Q: The target is an exoribonuclease phosphorolytic domain-containing protein from the Terrabacteria group: MSRIDGRTPDQLRPVTIERGWSKHAEGSVLVSFGDTRVLCTASVTEGVPRWRKGSGEGWVTAEYAMLPRSTNTRGDRESVRGKIGGRTHEISRLIGRSLRAVIDYKALGENTIVLDCDVLQADGGTRTAAITGAYVALADAIGWARGRN

The starting minibinder is: HNEELIEQLVQVLEQDMDEAGFFNDKSTDKSERKTAKKQIKKFEKETKDNKKASKIVKKFKKIVKKLIKSGLGDEAMGILTILFAALLLVLQ

Structure prediction before any mutation:
């Protein structure tokens, strides 16, 4: 039985993770699940949302977007359209909730890490690739923060 | 020597999530919860002989089971994806 890309059920998509992808972000990962490619960055900023100030605990949020040409036909750039789609919001929230469920907030201190997951090429499994890349980028950013001397 | 284990973990992630329709946004909460139960067992099986990986799997298993019991299929799949990523970091 072949999948849409010609693989049999027991053939795997190649999974690759290129860390340290960008110059600026404290964590950066280009993740590939076959032809699906998502760029994930983790940015460390001081401070936490107002409702969390004084807690001694940090915060993690995620943003997810598909580039206009990540799909077979060009989609609108949401920043030009002025409105973020419902699916984009749902995926952002899923990524954020997943990361927050496994993070040690006290270890972060009162810092916020923002994950940005940009789909460069969509070929199925974008949520899975984004979550994978986001976690690796988050881990790298935490490591960067600890190694600051 | 960890490359074979990594390939097995990729197989666990991809095969079951594809079957559930998660990769193509066609999954349902029920299919996701069923898949999560299957995947956590497979992750346990594949990592049983690696102490560090097995410890990580045990930790995530508690979270996954709670989410399944609460009817939170999407969240369970997200946590299993994070488990996969965490195992990759440990094994590479």
């Amino acid at each position: 039985m072949s999948r849409i890309d010609g693989r049999t059920p027991d053939q795997l998509r190649p999974v690759t993770i290129e860390r340290g992808w960008s110059k600026h972000a404290e964590g950066s990962v280009l993740v590939s699940f076959g032809d699906t490619r998502v760029l994930c960055t983790a940015s460390v900023t001081e401070g936490v949302p107002r409702w969390r100030k004084g807690s001694g605990e940090g915060w993690v949020t995620a943003e997810y977007a598909m580039l206009p040409r990540s799909t077979n036909t060009r989609g609108d750039r949401e920043s030009v359209r002025g409105k973020i789609g419902g699916r984009t919001h749902e995926i952002s929230r899923l990524i954020g909730r997943s990361l927050r469920a496994v993070i040690d907030y006290k270890a972060l201190g009162e810092n916020t890490i923002v994950l940005d997951c940009d789909v460069l090429q969509a070929d199925g499994g974008t949520r899975t690739a984004a979550i994978t890349g986001a976690y690796v980028a988050l881990a790298d950013a935490i490591g960067w923060a600890r190694g600051r001397n | 020597h960890n490359e074979e284990l990594i390939e097995q973990l990729v197989q666990v992630l991809e095969q079951d999530m594809d079957e559930a329709g998660f990769f193509n946004d066609k999954s349902t909460d029920k299919s996701e919860r069923k898949t999560a139960k299957k995947q956590i067992k497979k992750f346990e099986k594949e990592t049983k002989d690696n102490k560090k990986a097995s410890k990580i799997v045990k930790k995530f298993k508690k979270i996954v089971k709670k989410l399944i019991k609460s009817g939170l299929g999407d969240e369970a799949m997200g946590i299993l994806t994070i488990l996969f990523a965490a195992l990759l970091l440990v094994l590479q």

Where do they meet?

A: The binder's fourth helix lies against target helices bearing L94, S98, V102, T132 and Y135. Its first helix and the following loop reach target R13, V15 and R127. The structures and outcomes here come from a model and remain unverified by experiment.

Q: Is the design with Q15R and D18K, both in the first helix, worse at binding than the start?

A: No, it's predicted to be better, and becomes the incumbent. Binder Q15 grazes target P9, whereas R15 grazes target D5. Position 18 gives up its salt bridge to target R3, and binder E75 gains packing against target R97. These contacts don't clearly explain the gain, and neither swap can be credited alone.

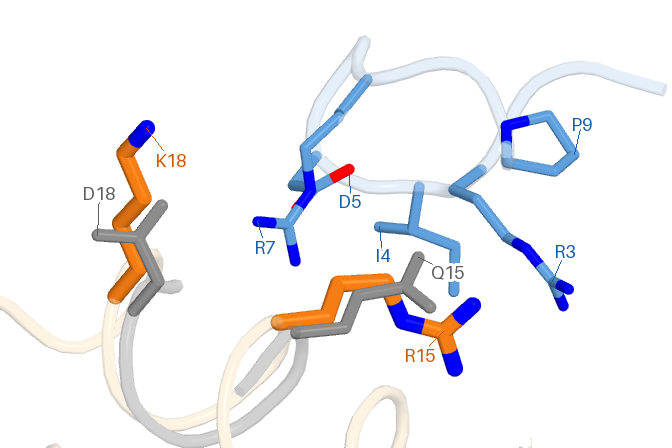
Q15R and D18K near target R3, D5 and P9, with old side chains gray, new ones orange and target residues blue. Dashes in these pictures mark polar contacts in a single prediction; the text counts only contacts that most of the models share.

Q: Should I prioritize D74E, in the fourth helix?

A: Yes, predicted binding rises, and this swap is carried forward too. In the incumbent, D74 only brushes target L94. Glutamate packs against it and forms salt bridges with target R87 and R127, probably because the extra methylene extends its reach.

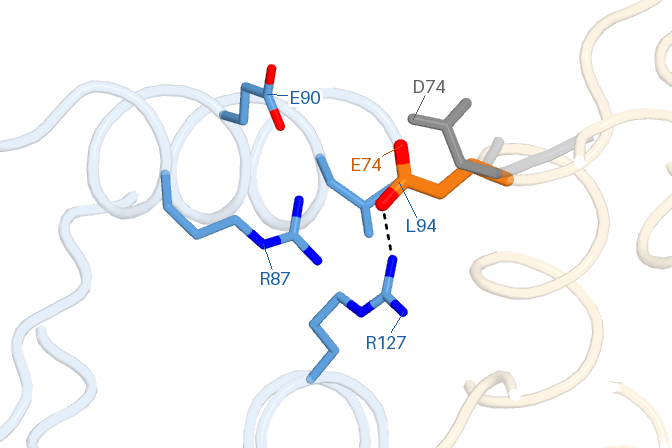
D74E with target R87, L94 and R127.

Q: Is binding lower or higher after I82T, further along that helix?

A: Much lower, by prediction. Isoleucine nestles among target S98, L99, V102, I131 and Y135, while threonine just skims target T132, and the binder shifts. A smaller, polar side chain seems a poor filling for this largely hydrophobic pocket.

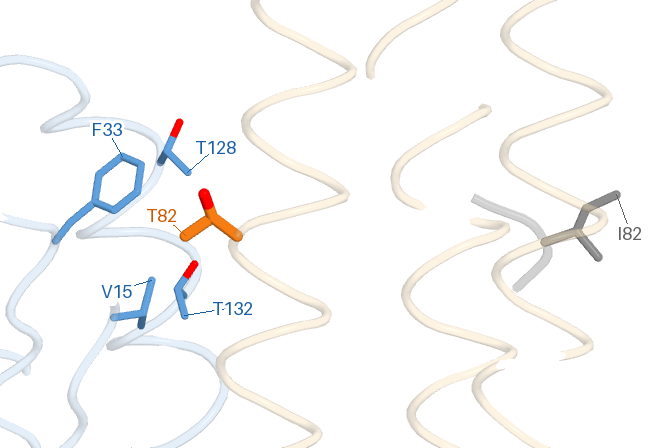
I82T near target T128 and T132, with the old binder laid onto the new pose.

Q: Is A20P, in the first helix, an upgrade or a downgrade?

A: A large predicted downgrade. Neither residue holds a steady target contact, but the binder moves: its first helix leaves target L12, V15 and F33 and meets target V102. Proline lacks a backbone amide hydrogen, so it plausibly distorts the helix.

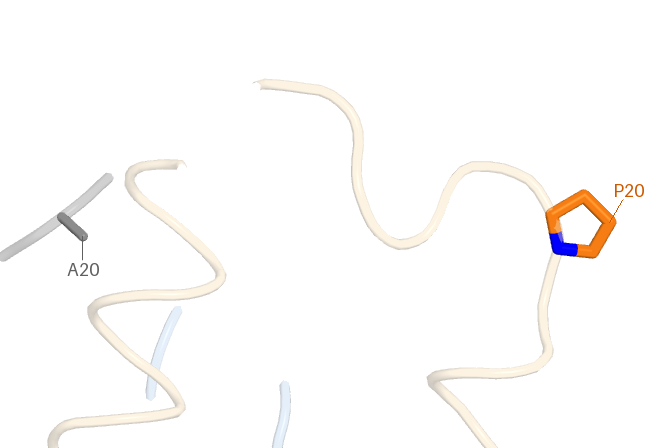
A20P, with the old binder laid onto the new pose and no target residue close enough to draw.

Q: Does F60Y, in the third helix, retain less affinity than the incumbent?

A: No, modelled affinity is about the same, and the incumbent stays. Both rings rest on target V102, so the added hydroxyl appears tolerated without offering anything.

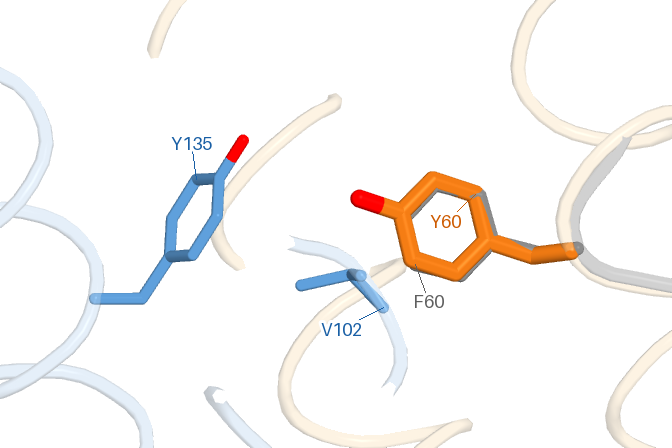
F60Y beside target V102 and Y135.

Q: Is F23E, in the loop, worse at binding than the incumbent?

A: Yes, far worse in the model. Phenylalanine packs against target R13, G125 and T128, with a backbone hydrogen bond to G125. Glutamate makes hydrogen bonds to target R127 and T128, but loses the R13 contact and the G125 bond. Binder E14 also loses its hydrogen bond to target R13. The new polar contacts apparently cannot replace the ring's packing.

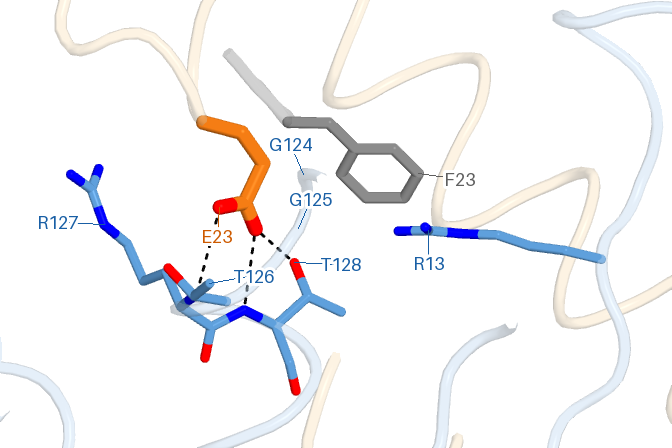
F23E with target R13, G125, R127 and T128.

Q: Should I put E14L, in the first helix, high on my list?

A: No, predicted binding falls sharply. Glutamate lies against target R13 and hydrogen-bonds to its backbone. Leucine's side chain cannot make that bond and finds no lasting contact. The binder shifts and its Q11 leaves target L12, suggesting that E14 helps anchor this helix.

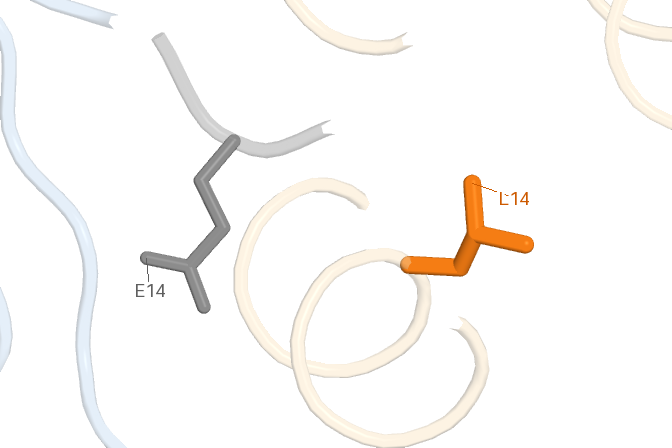
E14L, with the old binder laid onto the new pose and no target residue within drawing range.

Q: Is binding lower or higher with F60Y plus L88Q, in the fourth helix?

A: It's expected to be much lower. Position 60 still rests on target V102, and F60Y alone makes little difference, which implicates L88Q. Yet glutamine packs against target I17, which leucine hardly reaches. Placing a polar amide against a hydrophobic residue may be costly, but the contacts don't settle it.

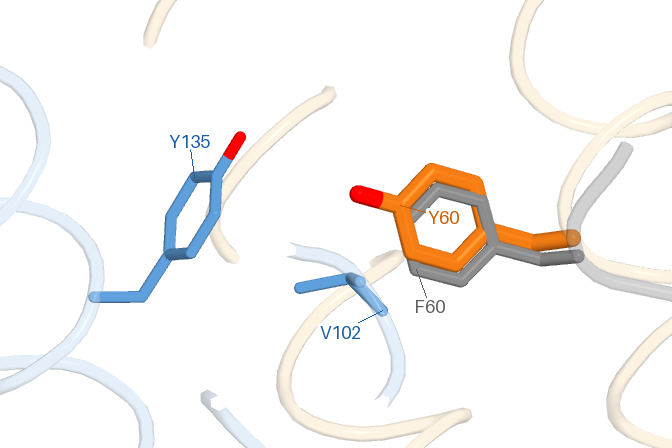
F60Y beside target V102 and Y135, in the design that also carries L88Q.

Q: Is pairing I82T with F84Y, both in the fourth helix, an upgrade or a downgrade?

A: A steep downgrade, as computed. Threonine keeps only target V102 and Y135 from isoleucine's pocket. Binder F84 packs against target V15 and T132, whereas tyrosine only grazes them. The pose shifts, and the first helix loses packing. I82T is already damaging alone, so F84Y's share is unknown.

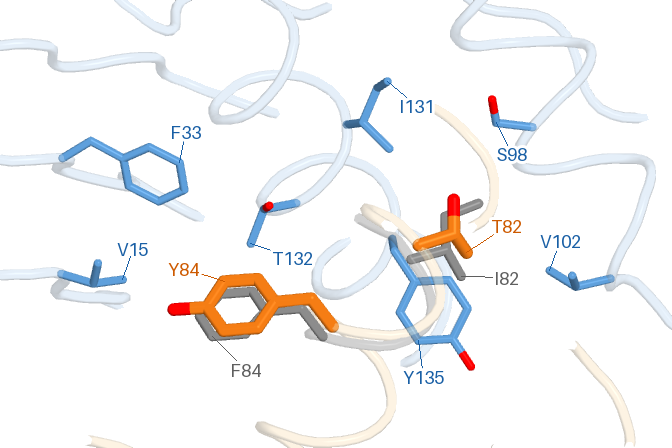
I82T and F84Y with target V15, V102, T132 and Y135.

Q: Does the design with E14V and F84K retain less affinity than the incumbent?

A: Yes, far less is predicted, and the model cannot place the binder reliably. Valine lacks the group that lets binder E14 bond to target R13, and lysine brings charge where a ring meets target V15 and T132. Either could be responsible.

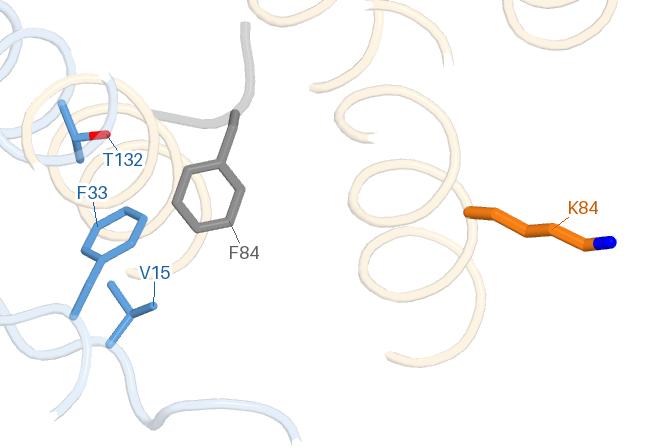
F84K near target V15, F33 and T132, with the variant laid onto the earlier design's pose.

Q: Is G78Y, in the fourth helix, worse at binding than the incumbent?

A: No, they're comparable in the model, so the incumbent stands. Glycine makes only glancing contact with target S98 and I131. Tyrosine packs against both, plus target L94, I95 and R127. However, binder E74 now sits near the like-charged target E90, which may offset the extra packing.

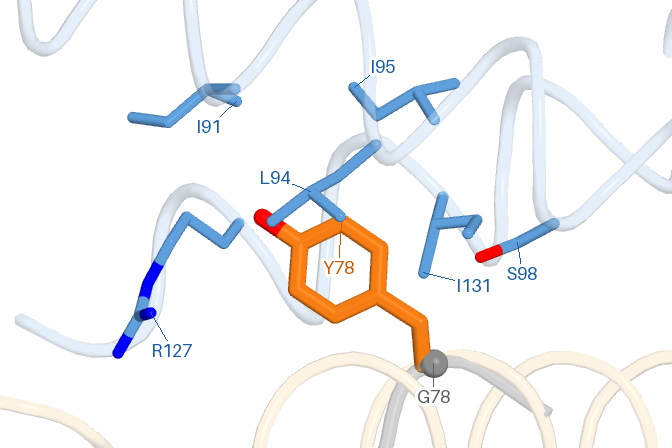
G78Y among target L94, I95, S98, R127 and I131.

Q: Should I prioritize K18P, in the first helix?

A: No, expected binding drops heavily. Lysine only brushes target D10 and proline has no stable contact, yet the binder adopts a different pose. As at position 20, a disturbed helix is the likely cause.

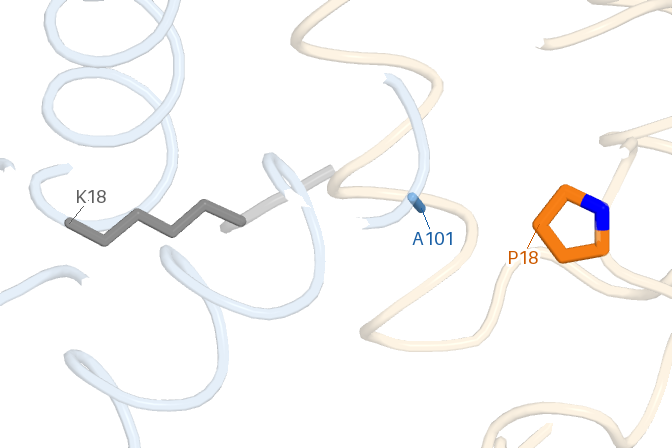
K18P near target A101, with the old binder laid onto the new pose.

Q: Is binding lower or higher after the loop swaps F22Q and S27Y?

A: Far lower, the model predicts. Binder F22 packs against target R127 and hydrogen-bonds to it through its own backbone, while glutamine holds no contact. Y27 packs against that arginine, which serine only skims, but binder F23 loses its bond to target G125 and its packing on target T128. The loop seems to loosen, though the two swaps' effects can't be separated.

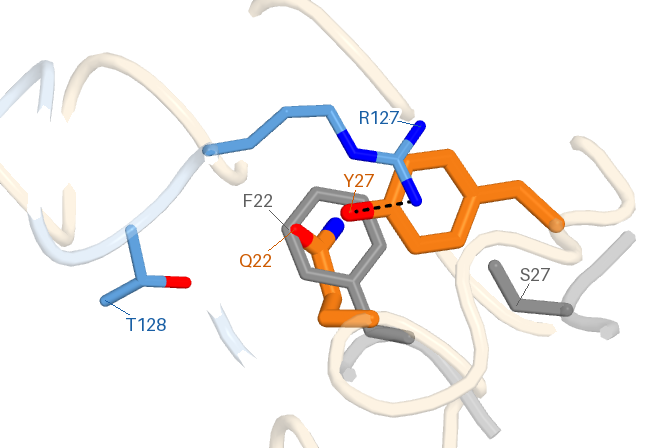
F22Q and S27Y beside target R127 and T128.

Q: Is E75G, in the fourth helix, an upgrade or a downgrade?

A: A major predicted downgrade. Glutamate forms a salt bridge with target R97, whereas glycine merely grazes target L94. Binder E74 picks up R97, apparently without making up the loss, and binder E14 loses its bond to target R13. Glycine's flexibility may also weaken the helix.

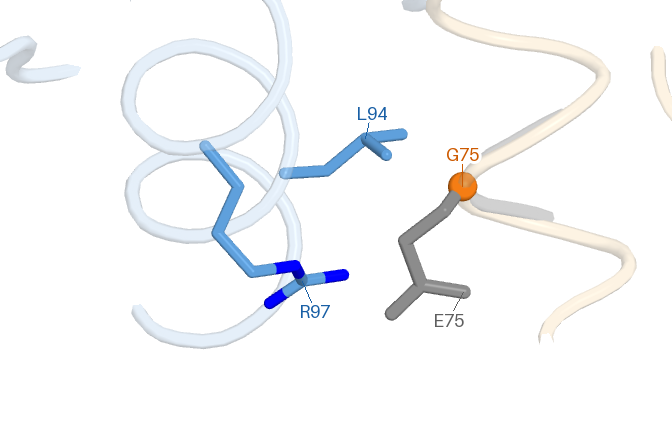
E75G with target L94 and R97.

Q: Does combining E14Q with A85D, in the first and fourth helices, leave less affinity?

A: Yes, much less by prediction, and no trustworthy pose emerges. Glutamine removes the charge from the residue that meets target R13. Aspartate adds one where alanine fits against target T132 and Y135. Burying that charge could be costly, but neither swap is tested alone.

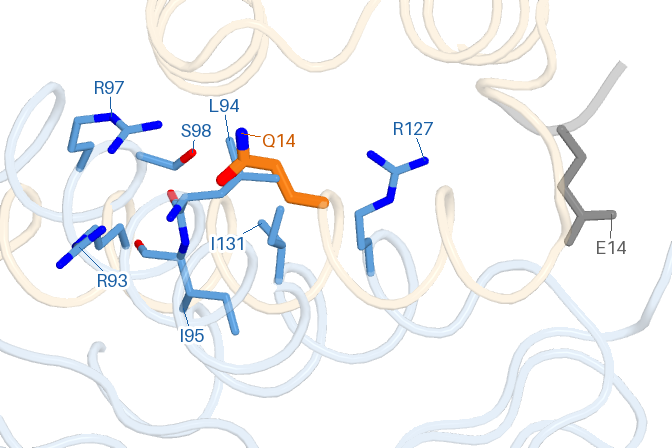
E14Q near target L94, R97, S98 and R127, with the variant laid onto the earlier design's pose.

Q: Is L13A, in the first helix, worse at binding than the incumbent?

A: Yes, it's modelled as far worse. Leucine packs against target F33 and T128, and alanine holds neither. Binder M17 gains contact with target T128, but binder T81 and F84 lose target T132. Leucine's bulk therefore seems to support the fourth helix's fit as well.

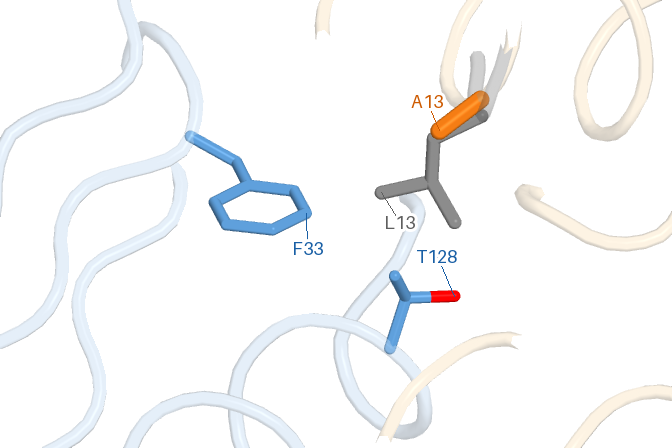
L13A beside target F33 and T128.

Q: Which design is best overall?

A: The one carrying Q15R, D18K and D74E. It has a confidently modelled interface and is predicted to bind far better than the start: HNEELIEQLVQVLERDMKEAGFFNDKSTDKSERKTAKKQIKKFEKETKDNKKASKIVKKFKKIVKKLIKSGLGEEAMGILTILFAALLLVLQ

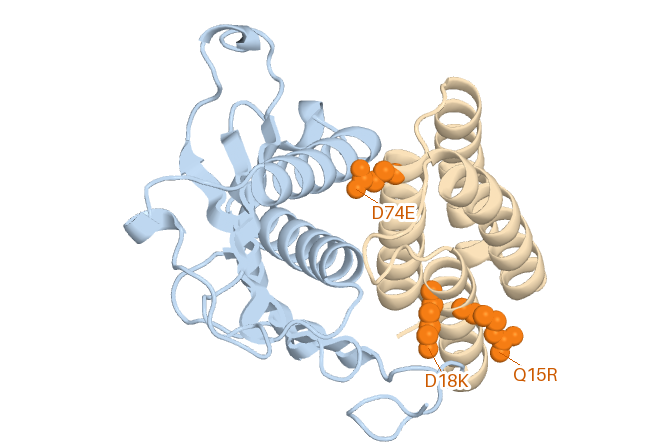
The final complex, with the target pale blue, the binder pale orange and the side chains that differ from the start as orange spheres.

Q: What does this target want from a binder?

A: The predictions favor a hydrophobic center with polar anchors around it. Binder I82 fills the pocket around target L99, V102 and I131, binder L13 meets target F33 and T128, and binder F23 lies against target R13 and G125. All three appear to need bulky, nonpolar side chains. Binder F22, F84, A85 and L88 also look worth keeping, though that evidence comes from paired swaps.

Around them, the model favors glutamate at binder 74 for target R87 and R127, at 75 for target R97, and at 14 for the backbone of target R13. R15 and K18 are favored as a pair, and tyrosine is tolerated at binder 60 or 78 without clear benefit. The predictions argue against prolines in the first helix, shrinking the hydrophobic anchors or making them polar, and stripping away those glutamates.